# Shaping a minibinder against flavin reductase

The target was a flavin reductase from Alphaproteobacteria, possibly a single domain of the full protein.

Target sequence: MPTSFSTIDPKVFWRILGMRAIGGAVVTARGPDGDAGFLALSVTHLTQNPPTLMLSIGKSTSALSAVRASGHFAVNYLPSSFSGLADVFGGRTALKGSDRFADGQWHQLLTGAPILRGAIGAMECRVVEEIERYDSVIVIGEIVNWTFDEGSRPLIYFSGRTLD

Starting minibinder, 75 residues: GPPPFDPDDISESLYYLPAEELLAMFQASDLDAEHFAPGSPALKLLEFAIASAEEEGDPEVAAALREEYEERRRR

The two are predicted to dock like this:
Amino acid sequence: MPTSFSTIDPKVFWRILGMRAIGGAVVTARGPDGDAGFLALSVTHLTQNPPTLMLSIGKSTSALSAVRASGHFAVNYLPSSFSGLADVFGGRTALKGSDRFADGQWHQLLTGAPILRGAIGAMECRVVEEIERYDSVIVIGEIVNWTFDEGSRPLIYFSGRTLD
Amino acid sequence: GPPPFDPDDISESLYYLPAEELLAMFQASDLDAEHFAPGSPALKLLEFAIASAEEEGDPEVAAALREEYEERRRR
Repeated sequence: MPTSFSTIDPKVFWRILGMRAIGGAVVTARGPDGDAGFLALSVTHLTQNPPTLMLSIGKSTSALSAVRASGHFAVNYLPSSFSGLADVFGGRTALKGSDRFADGQWHQLLTGAPILRGAIGAMECRVVEEIERYDSVIVIGEIVNWTFDEGSRPLIYFSGRTLD
Repeated sequence: GPPPFDPDDISESLYYLPAEELLAMFQASDLDAEHFAPGSPALKLLEFAIASAEEEGDPEVAAALREEYEERRRR
């Protein structure tokens, strides 16, 4: 085995990760202090059997406590027309905490996690496992419910910006 | 007015932004020193922005970010 490798500069890390086009998603949960959520850039599948996905959540991300307390979360894929909502959950507006959950914009289905009205797709997950690594928590969730709206164009991130 | 970002809940999406865009965000904010305590998410982002500007060879942006760093820690 090699004895060492050079550590990639943090700036290079984020620039290289930006080379992959990523569908915009807001991950949401309902916690004891209200609804929480964040713009998630790491949601991916793990396996179909059982139907399972994974994501990373930073330890300082406020939504982590809601995910942990409820044991559930939702993944809400954004249509391209919802770039303003991506700004809200990306922390680029004055809205904070549960104030980001406008009346009439969100509802509940199976788990209580907020589901975005108008999402191009959403999945509700039961937390199966949490693995703390570095400054983050890997969250593994079994998909227990879903919705689709196939008629909408997705919001896509590339190099930290939305594509038209 | 309200800040253009949430200093207590920094989105990973902000780390994708060029240093000059991060500078504009900090310059538009009216945040006090409590949001920039050692180890805070906002201070970590600001430190990242400074390093990014220096590595990119943009001394005017780096200098402006360092001024934001010093000013925020004095408030």

The site combined a target helix bearing K11 and W14 with target loops around L41, S62, R92 and R161. The binder met it with an N-terminal loop and three helices, gathering its E12, Y15, Y16 and F48 around target W14. All structures and binding effects here were computed, and none was tested experimentally.

Every mutation was made in the binder, and each mutant was compared with its parent, the best design up to that point.

## The N-terminal loop and neighboring helices

The first mutant, F5→Q with P18→D, was predicted to diminish binding. In the parent, these loop residues only grazed the target, F5 at target G91 and T93, and P18 at target R161. The mutant could not be placed reliably, and such light contacts did not explain the loss.

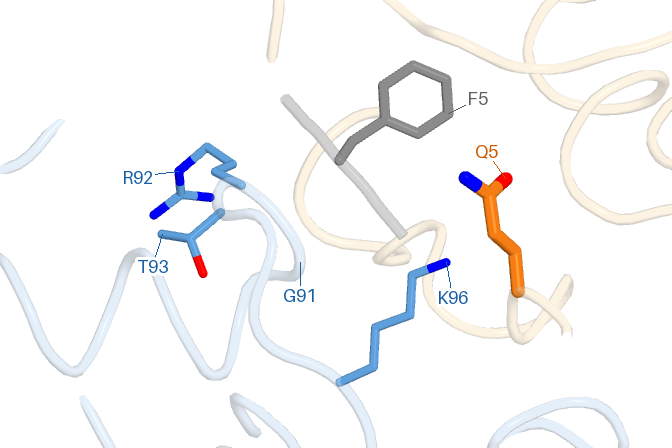
F5→Q overlaid on the parent's pose near target G91 and T93, with the old side chain gray, the new one orange and target residues blue. The close-ups each come from a single predicted structure, whose polar contacts are dashed; the text goes by what most predictions agree on, which may be fewer bonds.

Combining F5→Y, E12→S and E55→I was computed to be strongly unfavorable. Binder E55, in helix 3, had rested against target K11, close to the like charge of target D9. Any relief from removing that charge may have been outweighed by shortening binder E12 beside target W14, though no dependable pose emerged.

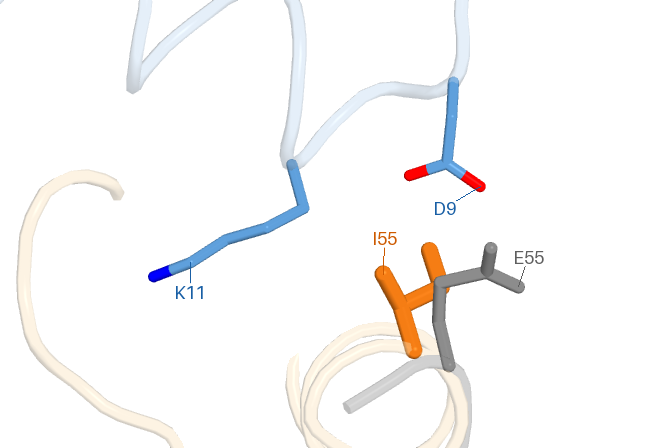
E55→I beside target D9 and K11.

F5→E, P7→A, D9→P and F48→Y together were predicted to diminish binding sharply. Binder D9 had hydrogen-bonded to target S62, which a proline side chain cannot do, and binder F48 had covered target P10, K11 and W14. Either change could have mattered, but the new arrangement was uncertain.

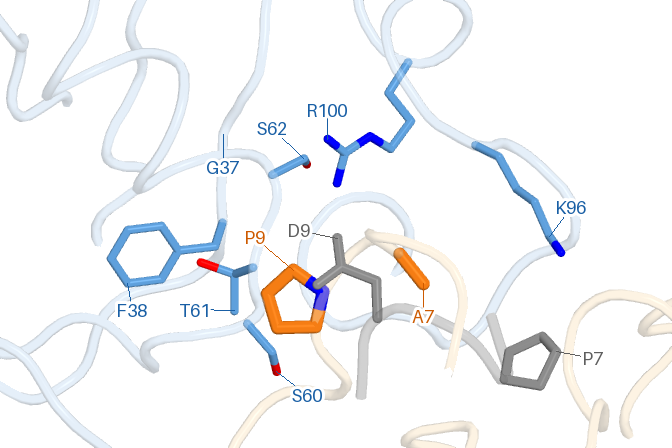
D9→P and P7→A near target S62, K96 and R100.

The pair D9→A and Y16→W was computed to be unfavorable. Alanine lacked the group that had bonded to target S62. Binder Y16, in helix 1, had nestled among target W14, L17, G18, L41 and G160, where tryptophan may have been too bulky. No trustworthy pose was available to check this.

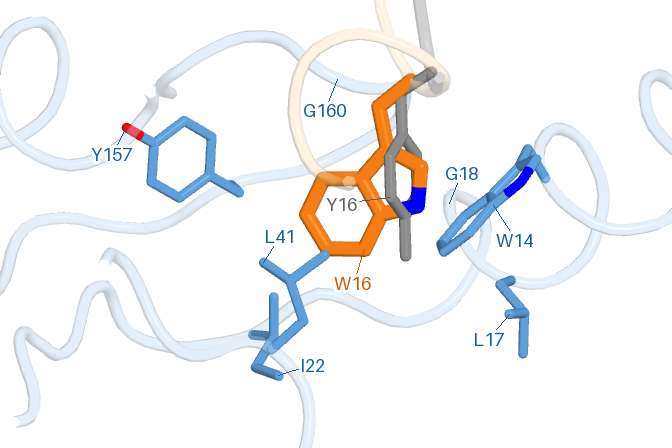
Y16→W among target W14, L17, G18, L41 and G160.

S11→N with A33→S was predicted to boost binding. The loop asparagine kept serine's contact with target G90 and added a hydrogen bond to the backbone of target L39, plausibly because its amide reached farther. Binder S52 also gained contact with target K11. Binder position 33 had no lasting contact before or after, making N11 the likelier, though unproven, contributor. Both mutations passed into the new parent.

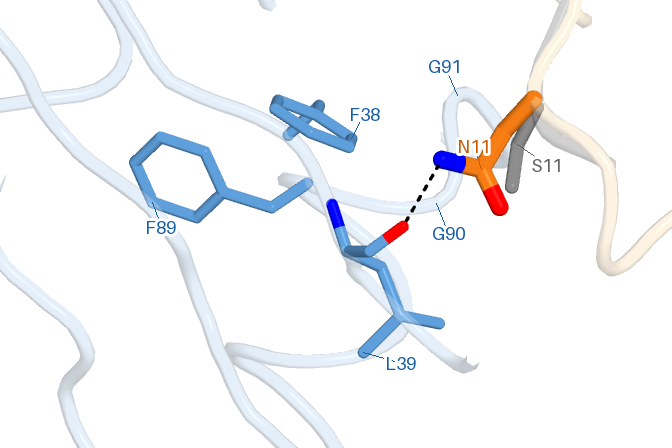
S11→N beside target L39, F89 and G90.

## Helix 1 and its flanking loops

A large drop in binding was predicted for D9→S, E12→D and L17→I. Serine lost the hydrogen bonds to target S62, and isoleucine only brushed target R92, against which leucine had packed. Binder D12 still reached target W14. Small gains at target T93 and L39 apparently did not compensate.

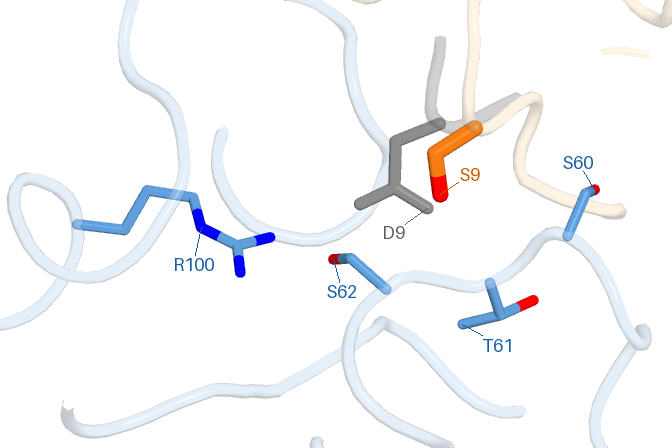
D9→S near target S60, T61 and S62.

The mutant carrying Y15→L, L17→I and E21→K was computed to be unfavorable. Binder L15 still met target W14, but I17 lost the packing against target R92, and reversing the charge in helix 2 removed the salt bridge to target R161. These losses probably outweighed a new hydrogen bond from binder S13 to target R92.

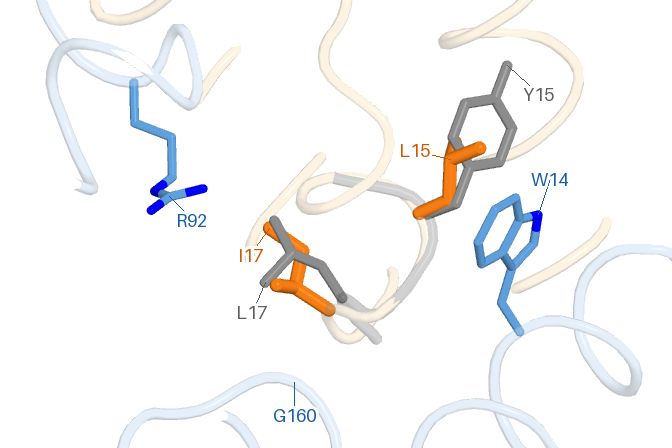
L17→I and Y15→L with target W14, R92 and G160.

P4→V, E12→V and L17→E were predicted to diminish binding greatly. The parent's P4 had shared a backbone hydrogen bond with target T93, while its E12 and L17 lay against target W14 and R92. Valine can make the same backbone bond but may have reshaped the loop. The mutant's placement remained unresolved.

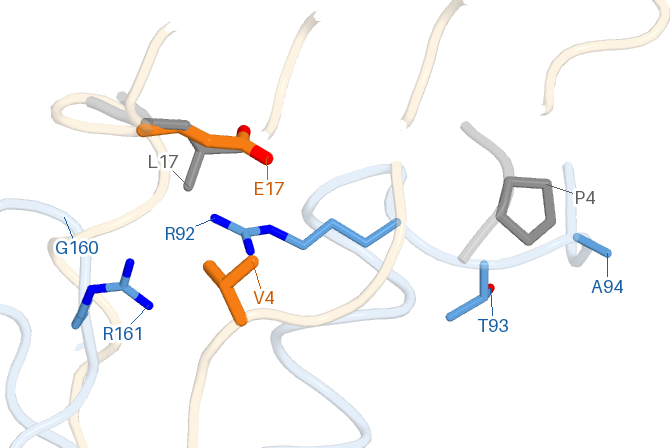
P4→V and L17→E overlaid on the parent's pose near target R92 and T93.

Within helix 1, E12→V with Y15→I was computed to be highly unfavorable. Both original side chains had leaned on target W14. Valine and isoleucine branch close to the backbone and may have fitted poorly around that ring, although modeling gave no convincing complex.

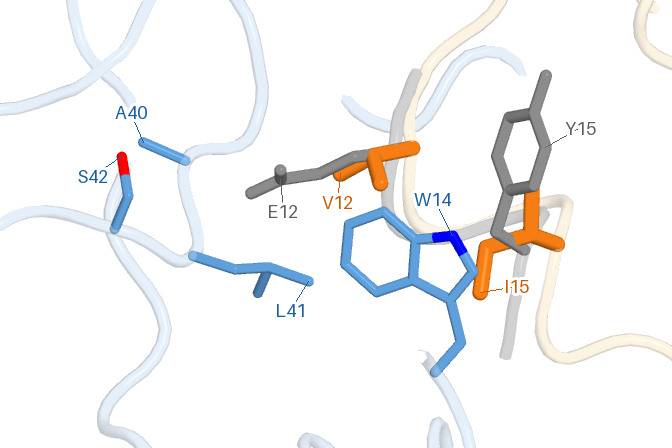
E12→V and Y15→I beside target W14 and L41.

Predicted binding fell steeply with D8→G, E12→M and Y15→K. Binder D8 had only skimmed target S60, whereas the other two residues had flanked target W14. With no reliable pose, a looser loop and disturbed packing around the tryptophan both remained possible causes.

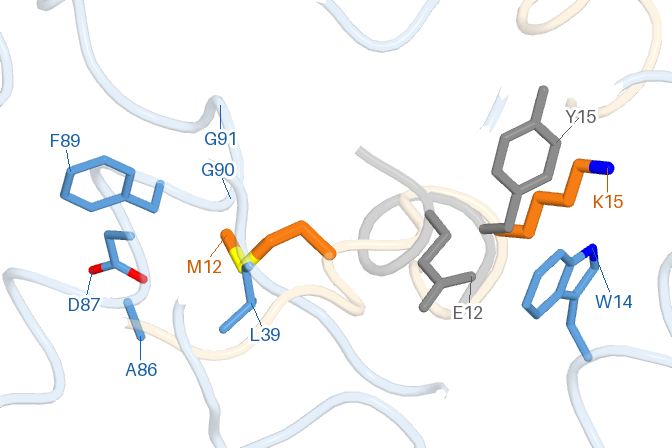
E12→M and Y15→K overlaid on the parent's pose, with target W14, L39 and G90.

F5→W, N11→R and L17→I were computed to be very unfavorable as a set. Binder N11 had fitted against target G90 while bonding to the backbone of target L39. Arginine may have been too long for that space, but its position was uncertain and its effect was not isolated.

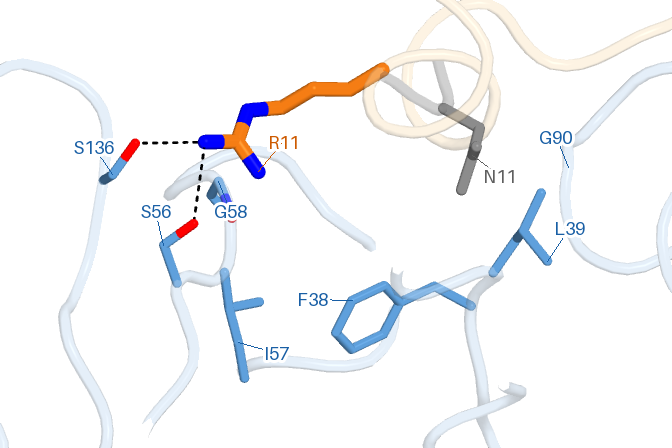
N11→R near target F38, L39 and G90.

L17→D, P18→G and S52→Y were predicted to diminish binding severely. Aspartate removed the nonpolar side chain lying against target R92, glycine freed the loop backbone, and tyrosine put a large ring where serine had met target K11. The model settled on no clear pose, leaving their separate roles unknown.

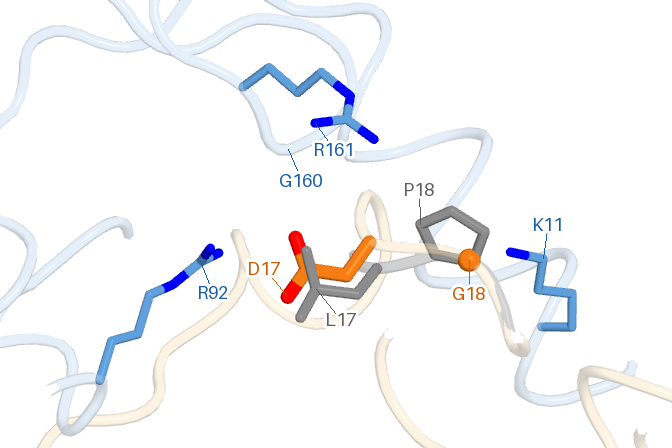
L17→D and P18→G overlaid on the parent's pose near target K11, R92 and R161.

The combination P4→D, E12→S, S13→V and E21→Q was computed to be strongly unfavorable. The backbone bond to target T93 and the contact with target W14 survived, and binder V13 gained packing against target L39, L41, G90 and Y157. Glutamine, however, lost the salt bridge to target R161. Extra packing apparently could not replace what the glutamates had supplied.

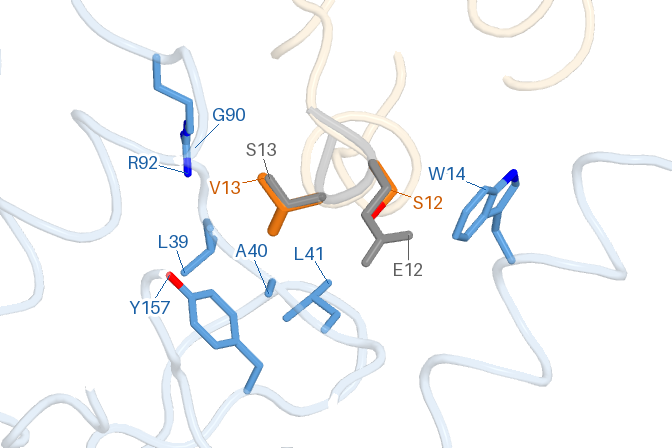
S13→V and E12→S among target W14, L39, L41, G90 and Y157.

For P4→Q, D6→Y, E12→D and Y15→N, the prediction was greatly diminished binding. Binder Q4 touched target A94 but lacked the backbone bond to target T93. The other new residues kept their partners, target K96 and W14, although smaller side chains may have covered the tryptophan less well. Elsewhere, binder D9 traded packing against target S62 for a salt bridge with target R100.

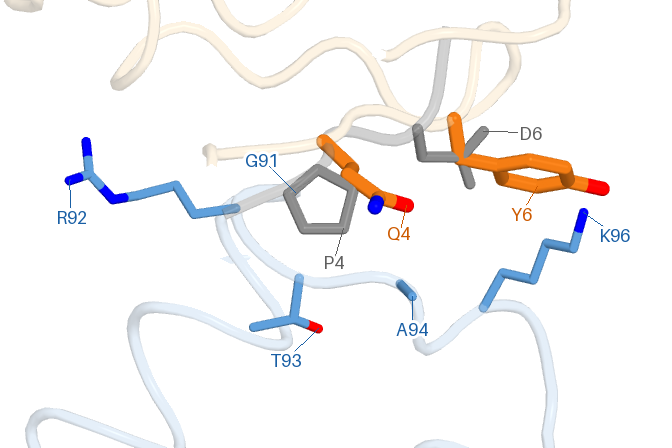
P4→Q and D6→Y beside target T93, A94 and K96.

E12→V, L14→I, Y15→F and Y16→F were together computed to be highly unfavorable. Binder V12 and F15 still met target W14, F16 kept all of tyrosine's partners, and position 14 remained marginal. The contacts therefore did not explain the decline, although every mutant lacking binder E12 had fared similarly.

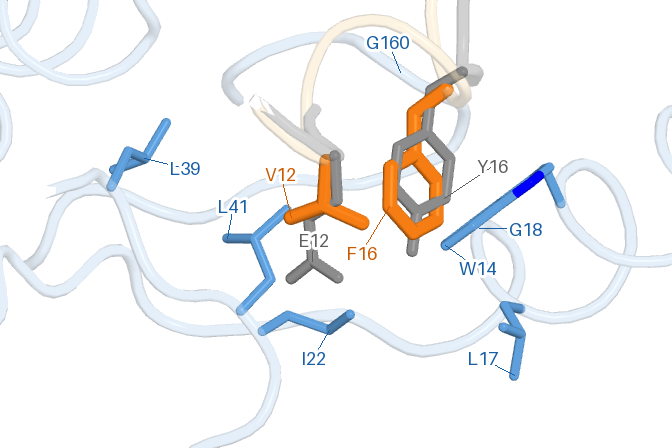
Y16→F and E12→V near target W14, L41 and G160.

## The N-terminal tip

G1→Y, P2→E, P4→G and I10→V were predicted to boost binding. The binder's first two residues had made no persistent contact. Now Y1 lay against target G84, L85, V88, T93 and L95, and binder E2 formed a backbone hydrogen bond with target A94. The backbone bond at position 4 shifted from target T93 to R92, while position 10 stayed unengaged. An aromatic ring on this largely nonpolar patch plausibly helped secure the tip. All four mutations were carried forward.

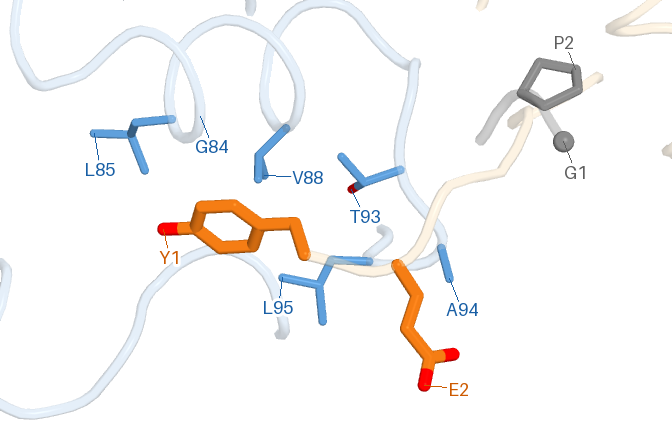
G1→Y and P2→E near target V88, A94 and L95, with the old binder overlaid on the new pose.

## The loop between helices 1 and 2

P18→E, F36→L and L46→M were computed to be favorable. Proline had only brushed target R161, whereas glutamate formed a salt bridge with target K11, which in turn lost its contact with binder S52. Binder positions 36 and 46 had no stable target contact in either design. The charge pair was the most visible explanation, though effects within the binder could not be excluded. All three mutations were kept.

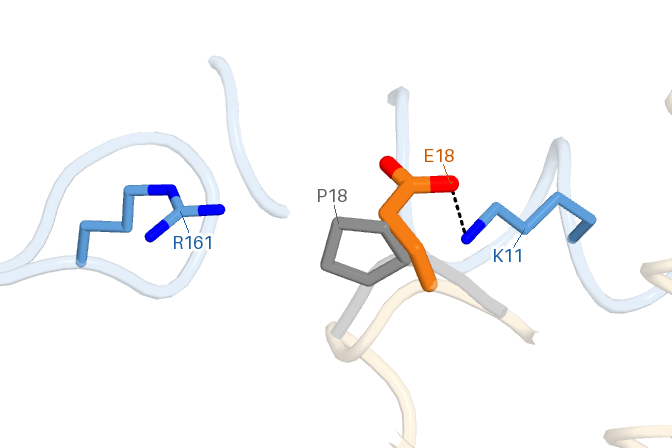
P18→E with target K11 and R161.

## What the target wanted from a binder

That mutant was the best overall, with a confidently modeled interface and far better predicted binding than the start. It carried G1→Y, P2→E, P4→G, I10→V, S11→N, P18→E, A33→S, F36→L and L46→M.

Final sequence: YEPGFDPDDVNESLYYLEAEELLAMFQASDLDSEHLAPGSPALKLMEFAIASAEEEGDPEVAAALREEYEERRRR

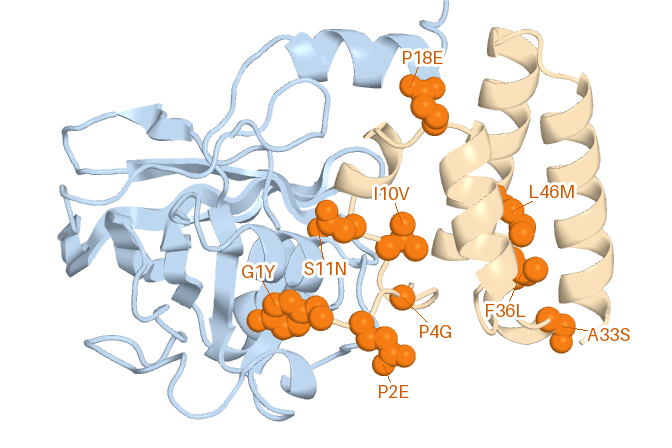
The final complex, with the target pale blue, the binder pale orange and side chains that differ from the start shown as orange spheres.

The predictions favored a binder that surrounded target W14 with aromatic residues at positions 15, 16 and 48 and glutamate at 12. Along the N-terminal loop, they favored tyrosine at 1 for the patch around target V88, backbone pairing at 2 and 4, aspartate at 9 for target S62, and asparagine at 11, which ultimately bonded to the backbones of target L39 and F89. Acidic side chains suited the basic residues nearby, with binder E18 and E56 meeting target K11 and binder E21 meeting target R161.

The predictions disfavored mutants that replaced binder D9, E12, Y15, Y16 or L17, even conservatively, removed the negative charge at 21, or put arginine at 11. Because mutations always came in groups, these preferences described combinations more securely than any single residue.